The target is a DUF1033 family protein from an unclassified Enterococcus.

Target sequence: MMYQVIEMYGDNEPWWFFEGWKDDIIDSHQFNNLADALLFYNRKLLELKSTHEIHKEHVGYLNAFWDHDDDRWCEECEDFLQQYFGLLLLKDGQVINLISNDNAPGLIANSKKYRCCKINYENNAQ

Starting nanobody, numbered sequentially along its chain: QVQLQESGGGLVQPGGSLRLSCAASGTTLSLSALGWYRQAPGKERELVASIDVLGGTKYAESVEGRFTISRDNVKNTLYLQMNSLKPEDTAMYYCRDNLLDSWGQGTQVTVSS

In silico complex, binder last:
Amino acid sequence: MMYQVIEMYGDNEPWWFFEGWKDDIIDSHQFNNLADALLFYNRKLLELKSTHEIHKEHVGYLNAFWDHDDDRWCEECEDFLQQYFGLLLLKDGQVINLISNDNAPGLIANSKKYRCCKINYENNAQ
Amino acid sequence: QVQLQESGGGLVQPGGSLRLSCAASGTTLSLSALGWYRQAPGKERELVASIDVLGGTKYAESVEGRFTISRDNVKNTLYLQMNSLKPEDTAMYYCRDNLLDSWGQGTQVTVSS
């Protein structure tokens, strides 16, 4: 089994995995077991939470962190794009399914709810 | 080996509907973020709709309110329901597993009177 703790920085939150998403990887660490991966992941999670203004988490060890003033000019968009740091934990290249009853923590009572909203999507060209 | 196979394209009149399917093997779509893309002749490939691992969705402005992306985890299949089709929707449509960066071969949608 291979677990990866991945850090990202770029135009998108990590849970979209839009084309070219691996180009945004700034650091990656591999582990043979979940316990070692979670120890490293949790240390990084705390560090990123303490150094950024905003944090959003998806179930399955997917995290975005950002600061209001951290944007980049996009010539194709003719606008500034918010930049995101990402922190992920993957098992064998896949998102971990936390809803599995046998090996997951219990359901998070206050798990984050995402708005069902429609968002204009631009600049997904190769 | 991951394989994605699109189907359900065809010729339809303006205002009509189609449902595209993307059957997957070698991967579990419930653990992936997925997308539908399209490419019209002479144009660049563009994102049409995406669905994240938790079921959150995004749509291109040009299709919002008309198209619906969905996933059937039992059948391991991604869908695109396309309603109120317009000639501008004419394109080759591709499904993509965003996590694995895997593409299908495409299915043609043609909207003409």

None of these binders has been made or tested, so every structure and binding effect is a prediction.

What does R96->I + L100->T do to the interaction? In the binder's CDR3, R96 hydrogen-bonds to the backbone of target F17 and rests against E19, while binder L100 grazes target G93 and Q94. The predicted interaction loosens drastically, leaving no reliable pose. Isoleucine cannot replace arginine's hydrogen bond, which may contribute. The starting design remains the baseline.

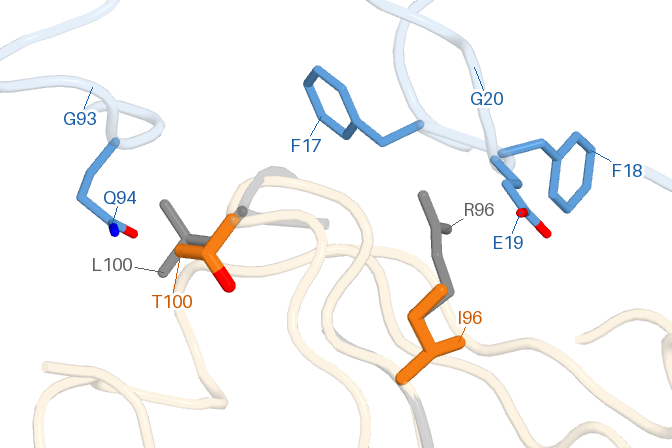
R96->I + L100->T on the earlier pose near target F17, E19 and Q94, with old side chains gray, new ones orange and target residues blue. Dashes in these pictures mark polar contacts in a single prediction; only those that persist from model to model count as bonds in the text.

Does L31->F + Y59->I + R96->K + N98->D compromise binding? Besides R96, this changes binder L31, against target N97; Y59, skimming target I119 and N120; and N98, hydrogen-bonded to target W16 and W21. Yes, predicted binding is severely compromised. No dependable pose emerges, so the cause cannot be traced to any one substitution.

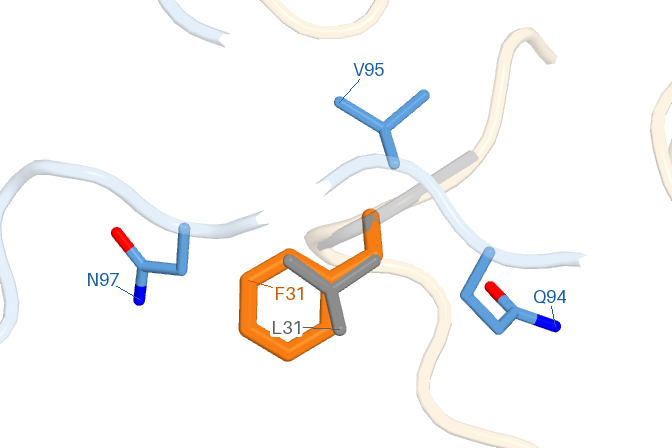
L31->F on the earlier pose, beside target Q94, V95 and N97.

Does S50->K + V53->M + K58->L + L99->F hurt or help? Binder S50 and V53 make only glancing contact, but K58 lies against target W16 and I119, and L99 against target F17, W21 and Q94. It hurts predicted binding, and the binder's placement becomes uncertain. Reshaping side chains that already fit against aromatic rings may be the cost.

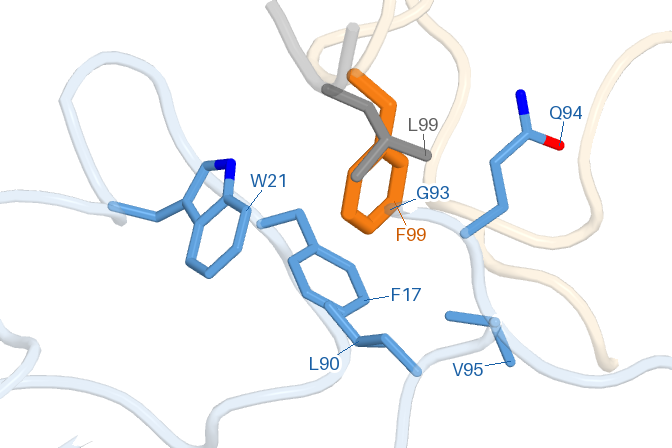
L99->F among target F17, W21 and Q94.

What does D52->N + L54->I do to binding? In the binder's CDR2, D52 sits against target W15 and W16, and L54 against target H58 and V59. It enhances predicted binding, and this variant becomes the baseline.

Binder N52 keeps both tryptophans, and I54 meets target W15, H58 and L107. As the pose shifts, binder V53 gains a backbone hydrogen bond with target W15, T27 a hydrogen bond to target Q94, and R45 a salt bridge with target E19. A neutral amide is probably easier to bury against tryptophans than a charged carboxylate, though isoleucine's shape could matter as much.

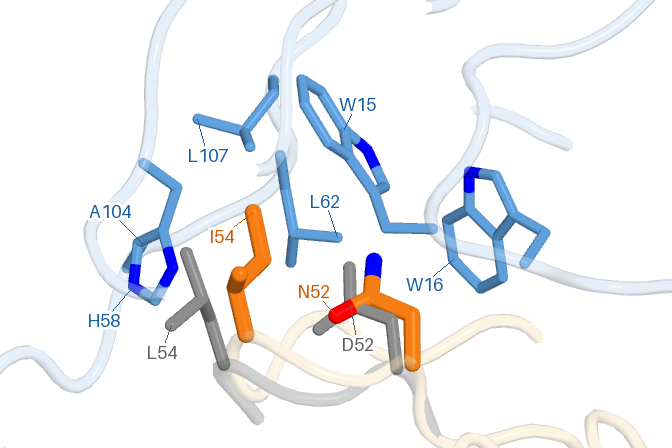
D52->N + L54->I near target W15, W16, H58 and L107, with the old binder laid onto the new pose.

If we swap in N52->L + I54->L + T57->V + N98->V, does the binder hold on any differently? Both newly placed residues change, along with binder T57, which brushes target W16, and N98, which bonds to that tryptophan's backbone. Yes, it is predicted to lose much of its hold. There is no trustworthy pose to inspect, but trading three polar side chains for greasy ones may sacrifice useful hydrogen bonding.

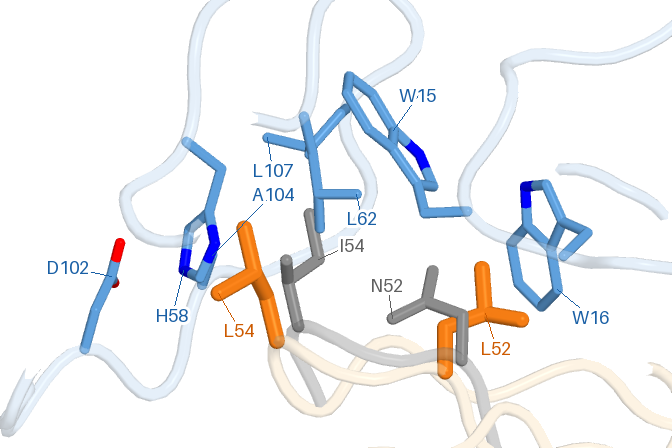
N52->L + I54->L on the earlier pose, near target W15, W16 and H58.

If Y59->K + R96->Q were built, would it beat the baseline? Binder Y59 just reaches target I119, and R96 leans on target E19. Probably not; it is predicted to fall short. In the shifted pose, binder K59 stays peripheral, Q96 has no lasting contact, and N98 loses its backbone bond to target W21. Removing a positive charge beside the acidic E19 is a plausible cause.

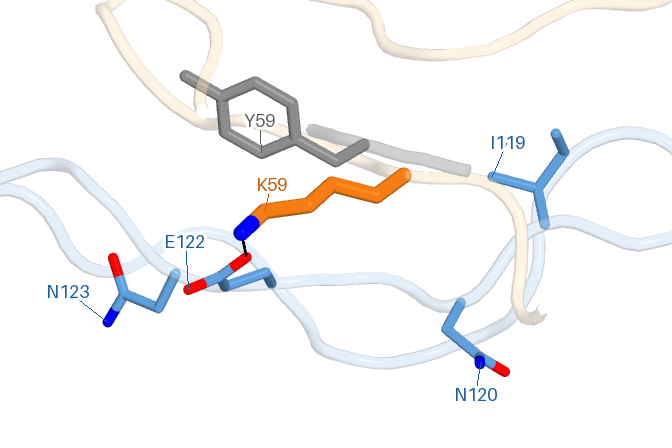
Y59->K beside target I119 and N120.

How does T27->V + G55->P + G56->S + L99->Y affect the interaction? Binder T27 hydrogen-bonds to target Q94, the glycines make little or no contact, and L99 nestles against target F17, W21 and Q94. The modelled interaction becomes far looser.

Binder Y99 does hydrogen-bond to target Q4, while P55 meets target N110 and S56 meets target W16. But the pose shifts, and the hydrogen bonds from binder positions 27 and 53 disappear. Replacing flexible glycines may distort CDR2, costing more than the new contacts repay.

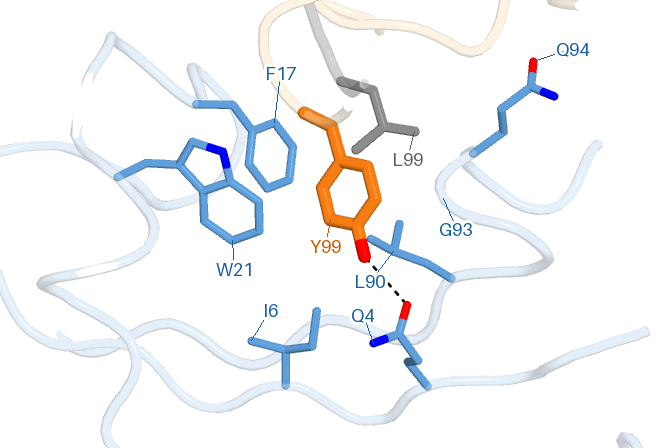
L99->Y among target Q4, F17, W21 and L90.

Is binding compromised by K58->F + L100->H? Binder K58 lies along target W16, F18 and I119, while L100 skims target G93 and Q94. Yes, predicted binding suffers. The binder adopts a different pose, with F58 against target F40, R43 and K44, and H100 without a steady partner. The move suggests that the original site does not readily accommodate this pair of rings.

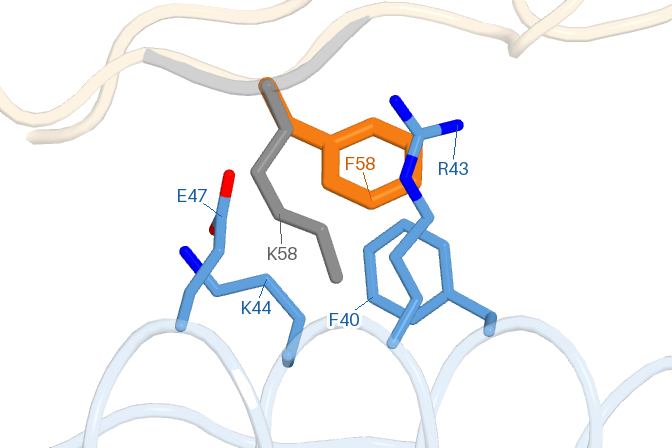
K58->F near target F40, R43 and K44, with the old binder laid onto the new pose.

Does A33->Y + N52->F help or hurt? Binder A33 touches target W16 and F17, and N52 touches target W15 and W16. It hurts badly in the prediction, and no convincing pose remains. Aromatic rings often pair well, but these smaller residues already reach the target, so larger ones probably crowd it.

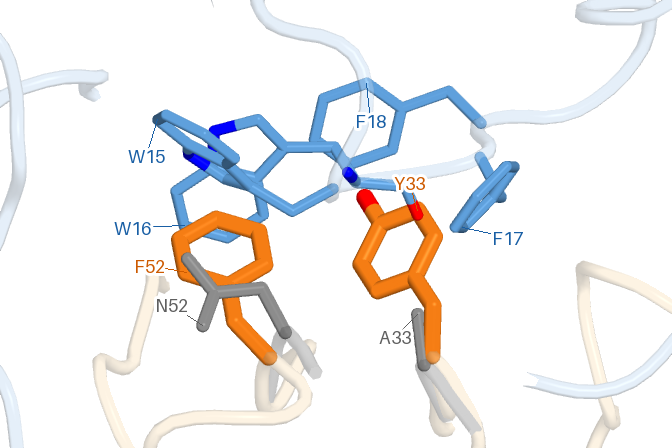
A33->Y + N52->F on the earlier pose, against target W15, W16 and F17.

What happens to binding with L31->I + K58->Y + L99->S + L100->E? Binder L31 contacts target N97, K58 and L99 cover the target's aromatic residues, and L100 lightly touches target G93 and Q94. Predicted binding is greatly impaired, and the pose is unresolved. Serine would give up much of leucine's hydrophobic contact, though any of the four could contribute.

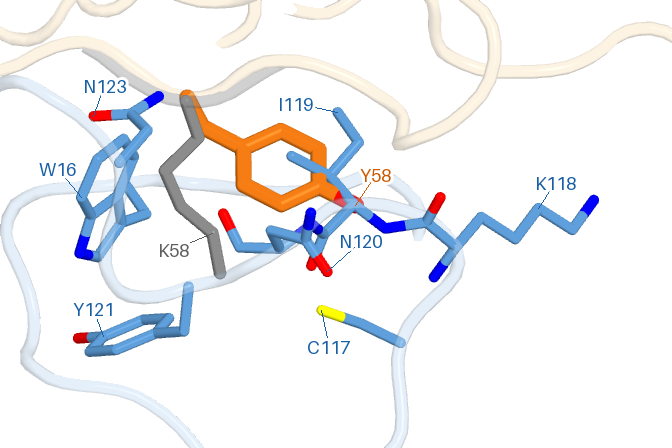
K58->Y on the earlier pose, near target W16 and I119.

With S50->T + I54->V + G55->A + L100->F swapped in, does the grip change? Binder I54 rests on target W15, H58 and L107, while S50 and L100 hardly touch and G55 has no stable contact. Yes, the predicted grip weakens.

Binder T50 now presses on target W16 and F18, and F100 on target G93 and Q94. However, the shorter V54 loses target W15, and in the shifted pose so does the backbone bond from binder V53. Those losses may outweigh the gains.

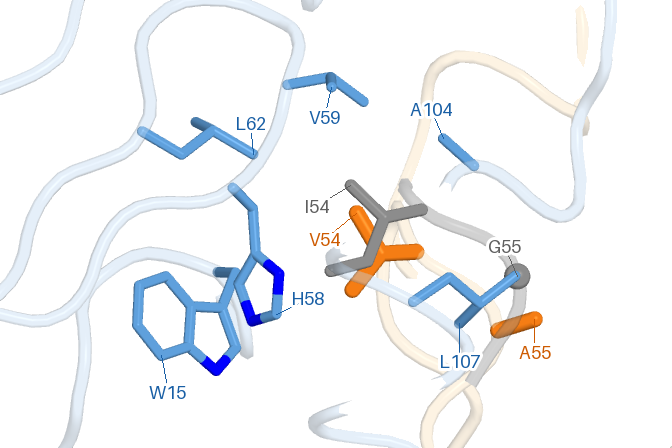
I54->V + G55->A near target W15, H58 and L107.

Would L31->Q + I51->L + N98->M + D101->E, once built, outdo the baseline? Binder L31 touches target N97, and N98 engages target W16, F17 and W21, while I51 and D101 have no consistent partner. Most likely, yes: predicted binding improves, making this the new baseline.

The pose shifts, and binder Q31 hydrogen-bonds to the backbone of target V95. Binder M98 gives up the bond to target W16 but lies against F17 and F18, and binder E101 forms a salt bridge with target K22. Flexible, nonpolar methionine plausibly suits the phenylalanines, and glutamate's extra carbon may bring its charge within reach, though neither is tested alone.

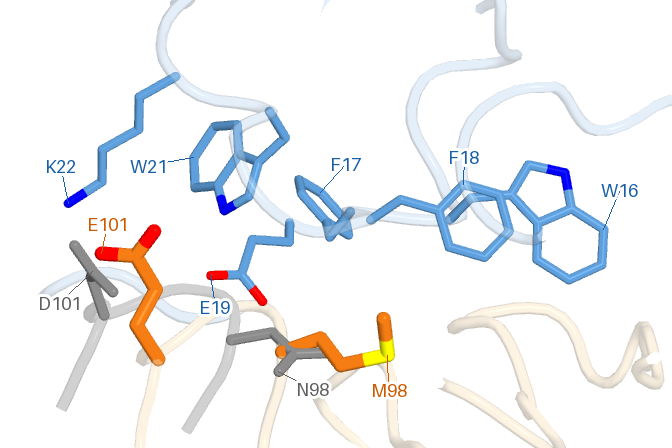
N98->M + D101->E beside target F17, F18 and K22.

What does L99->Y + E101->W do to the interaction? Binder L99 sits among target F17, W21, G93 and Q94, and E101 pairs with target K22. It loosens the predicted interaction sharply. The binder docks differently, with Y99 against target I6, W21, K22 and I25, and W101 against target S28, H29 and Q30. Added bulk and the lost charge pair probably disfavor the previous fit.

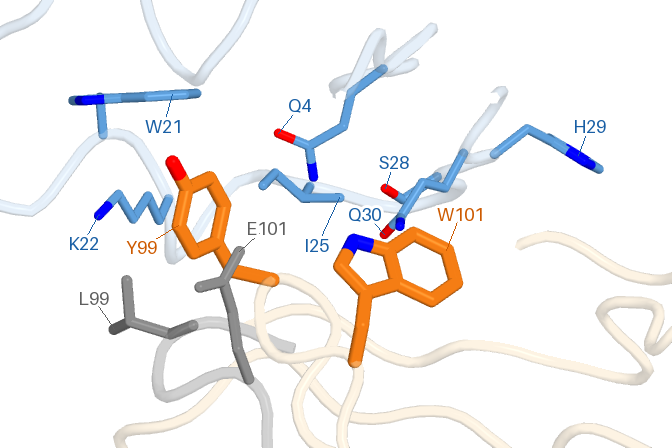
L99->Y + E101->W near target W21, K22 and Q30, with the old binder laid onto the new pose.

Does Q31->N + I54->L + M98->N + E101->D compromise binding? Binder Q31 bonds to target V95, I54 touches target W15 and H58, M98 covers target F17 and F18, and E101 pairs with target K22. Yes, computed binding is weaker.

Binder L54 keeps both partners, but N31 loses target V95, N98 loses target F18, and D101 makes no salt bridge. Since the changes at 31 and 101 shorten the side chain without altering its chemistry, reach seems to matter.

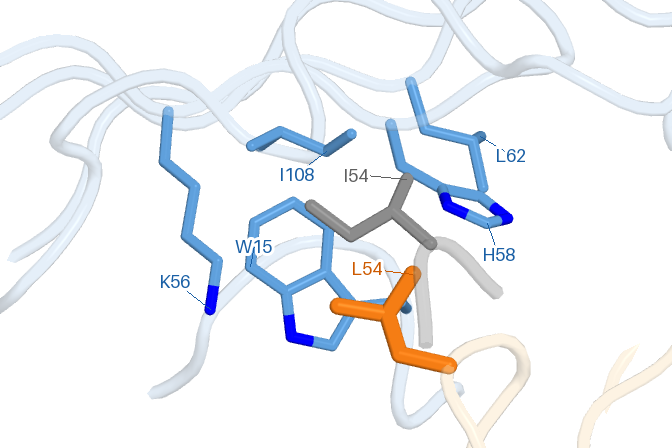
I54->L beside target W15 and H58.

Does I54->T + G55->R + Y59->H + L99->A hurt or help? Binder I54 and L99 lie against target W15 and W21 respectively, while G55 grazes target A109 and Y59 grazes target Y114. It hurts predicted binding severely, with no clear pose. Trimming hydrophobic side chains in two loops at once is a likely contributor.

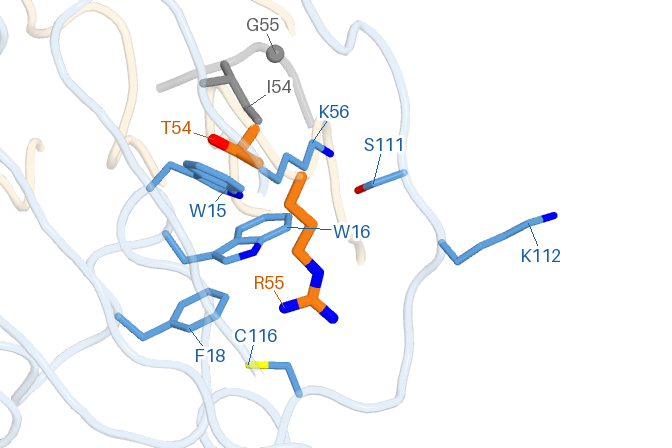
I54->T + G55->R on the earlier pose, near target W15, W16 and K56.

What effect does S30->T + R96->K have on binding? Binder S30 has no regular contact, and R96 now forms a salt bridge with target E19. Predicted binding is essentially unchanged, so the baseline stays. Binder T30 brushes target N97, L98 and I99, while K96 only just reaches target E19. That salt bridge appears dispensable here, perhaps because lysine keeps a positive charge nearby.

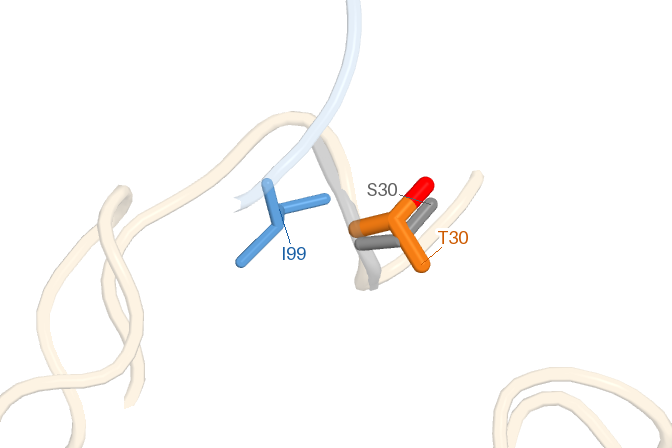
S30->T near target I99, with the old binder laid onto the new pose.

If we swap in V53->P + L100->N, does the binder hold on differently? Binder V53 shares a backbone hydrogen bond with target W15 and also touches F17, L62 and V95, while binder L100 rests on target Q94. Yes, it is predicted to hold on better, and both substitutions are kept.

In the shifted pose, binder N100 hydrogen-bonds to target Q94, while binder T27 stops doing so. Binder P53 sits against target V95 and, lacking a backbone NH, has no bond to W15. Proline may compensate by stiffening the loop, and asparagine's amide suits a glutamine partner, but the contacts alone do not explain the gain.

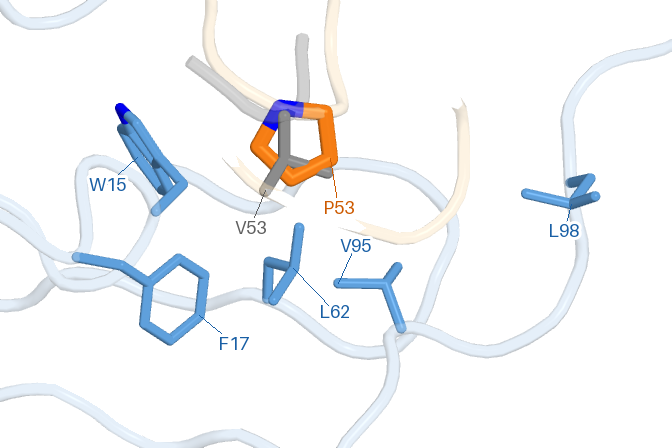
V53->P among target W15, F17, L62 and V95.

This variant is the best overall, with far better predicted binding than the start. It carries L31->Q + I51->L + D52->N + V53->P + L54->I + N98->M + L100->N + D101->E.

Final sequence: QVQLQESGGGLVQPGGSLRLSCAASGTTLSQSALGWYRQAPGKERELVASLNPIGGTKYAESVEGRFTISRDNVKNTLYLQMNSLKPEDTAMYYCRDMLNESWGQGTQVTVSS

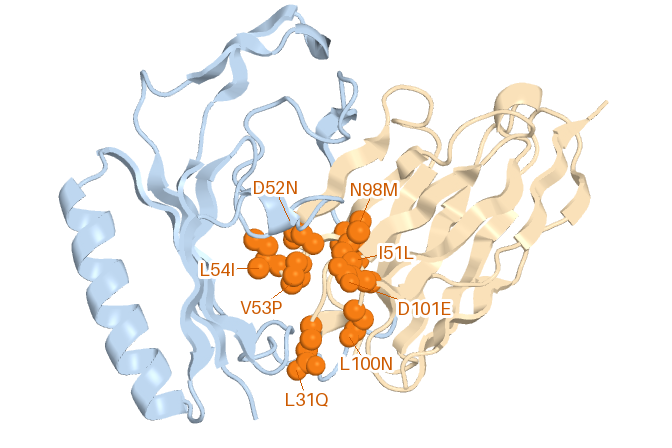
The final complex, with the target pale blue, the binder pale orange and side chains that differ from the start as orange spheres.

The predictions favor a binder that covers the target's aromatic W15, W16, F17, F18 and W21 with nonaromatic side chains. On the binder, that means a small A33, a neutral N52, a branched I54, a long K58, and hydrophobic M98 and L99, with P53 against nearby target V95.

Around that core, they favor polar partners with enough reach: binder Q31 at target V95, N100 at target Q94, E101 at target K22, and a positive residue at 96 near target E19. Further hydrogen bonds join binder Y37, T57 and Y59 to target E19, A109 and Y114, respectively.

They disfavor aromatic rings at binder positions 33, 52, 58, 99 and 101, smaller residues at 54 and 99, an uncharged residue at 96, and replacing G55. Because every substitution comes with others, these preferences are inferred from combinations, but together they suggest that preserving the close fit around the aromatic patch matters more than adding contacts.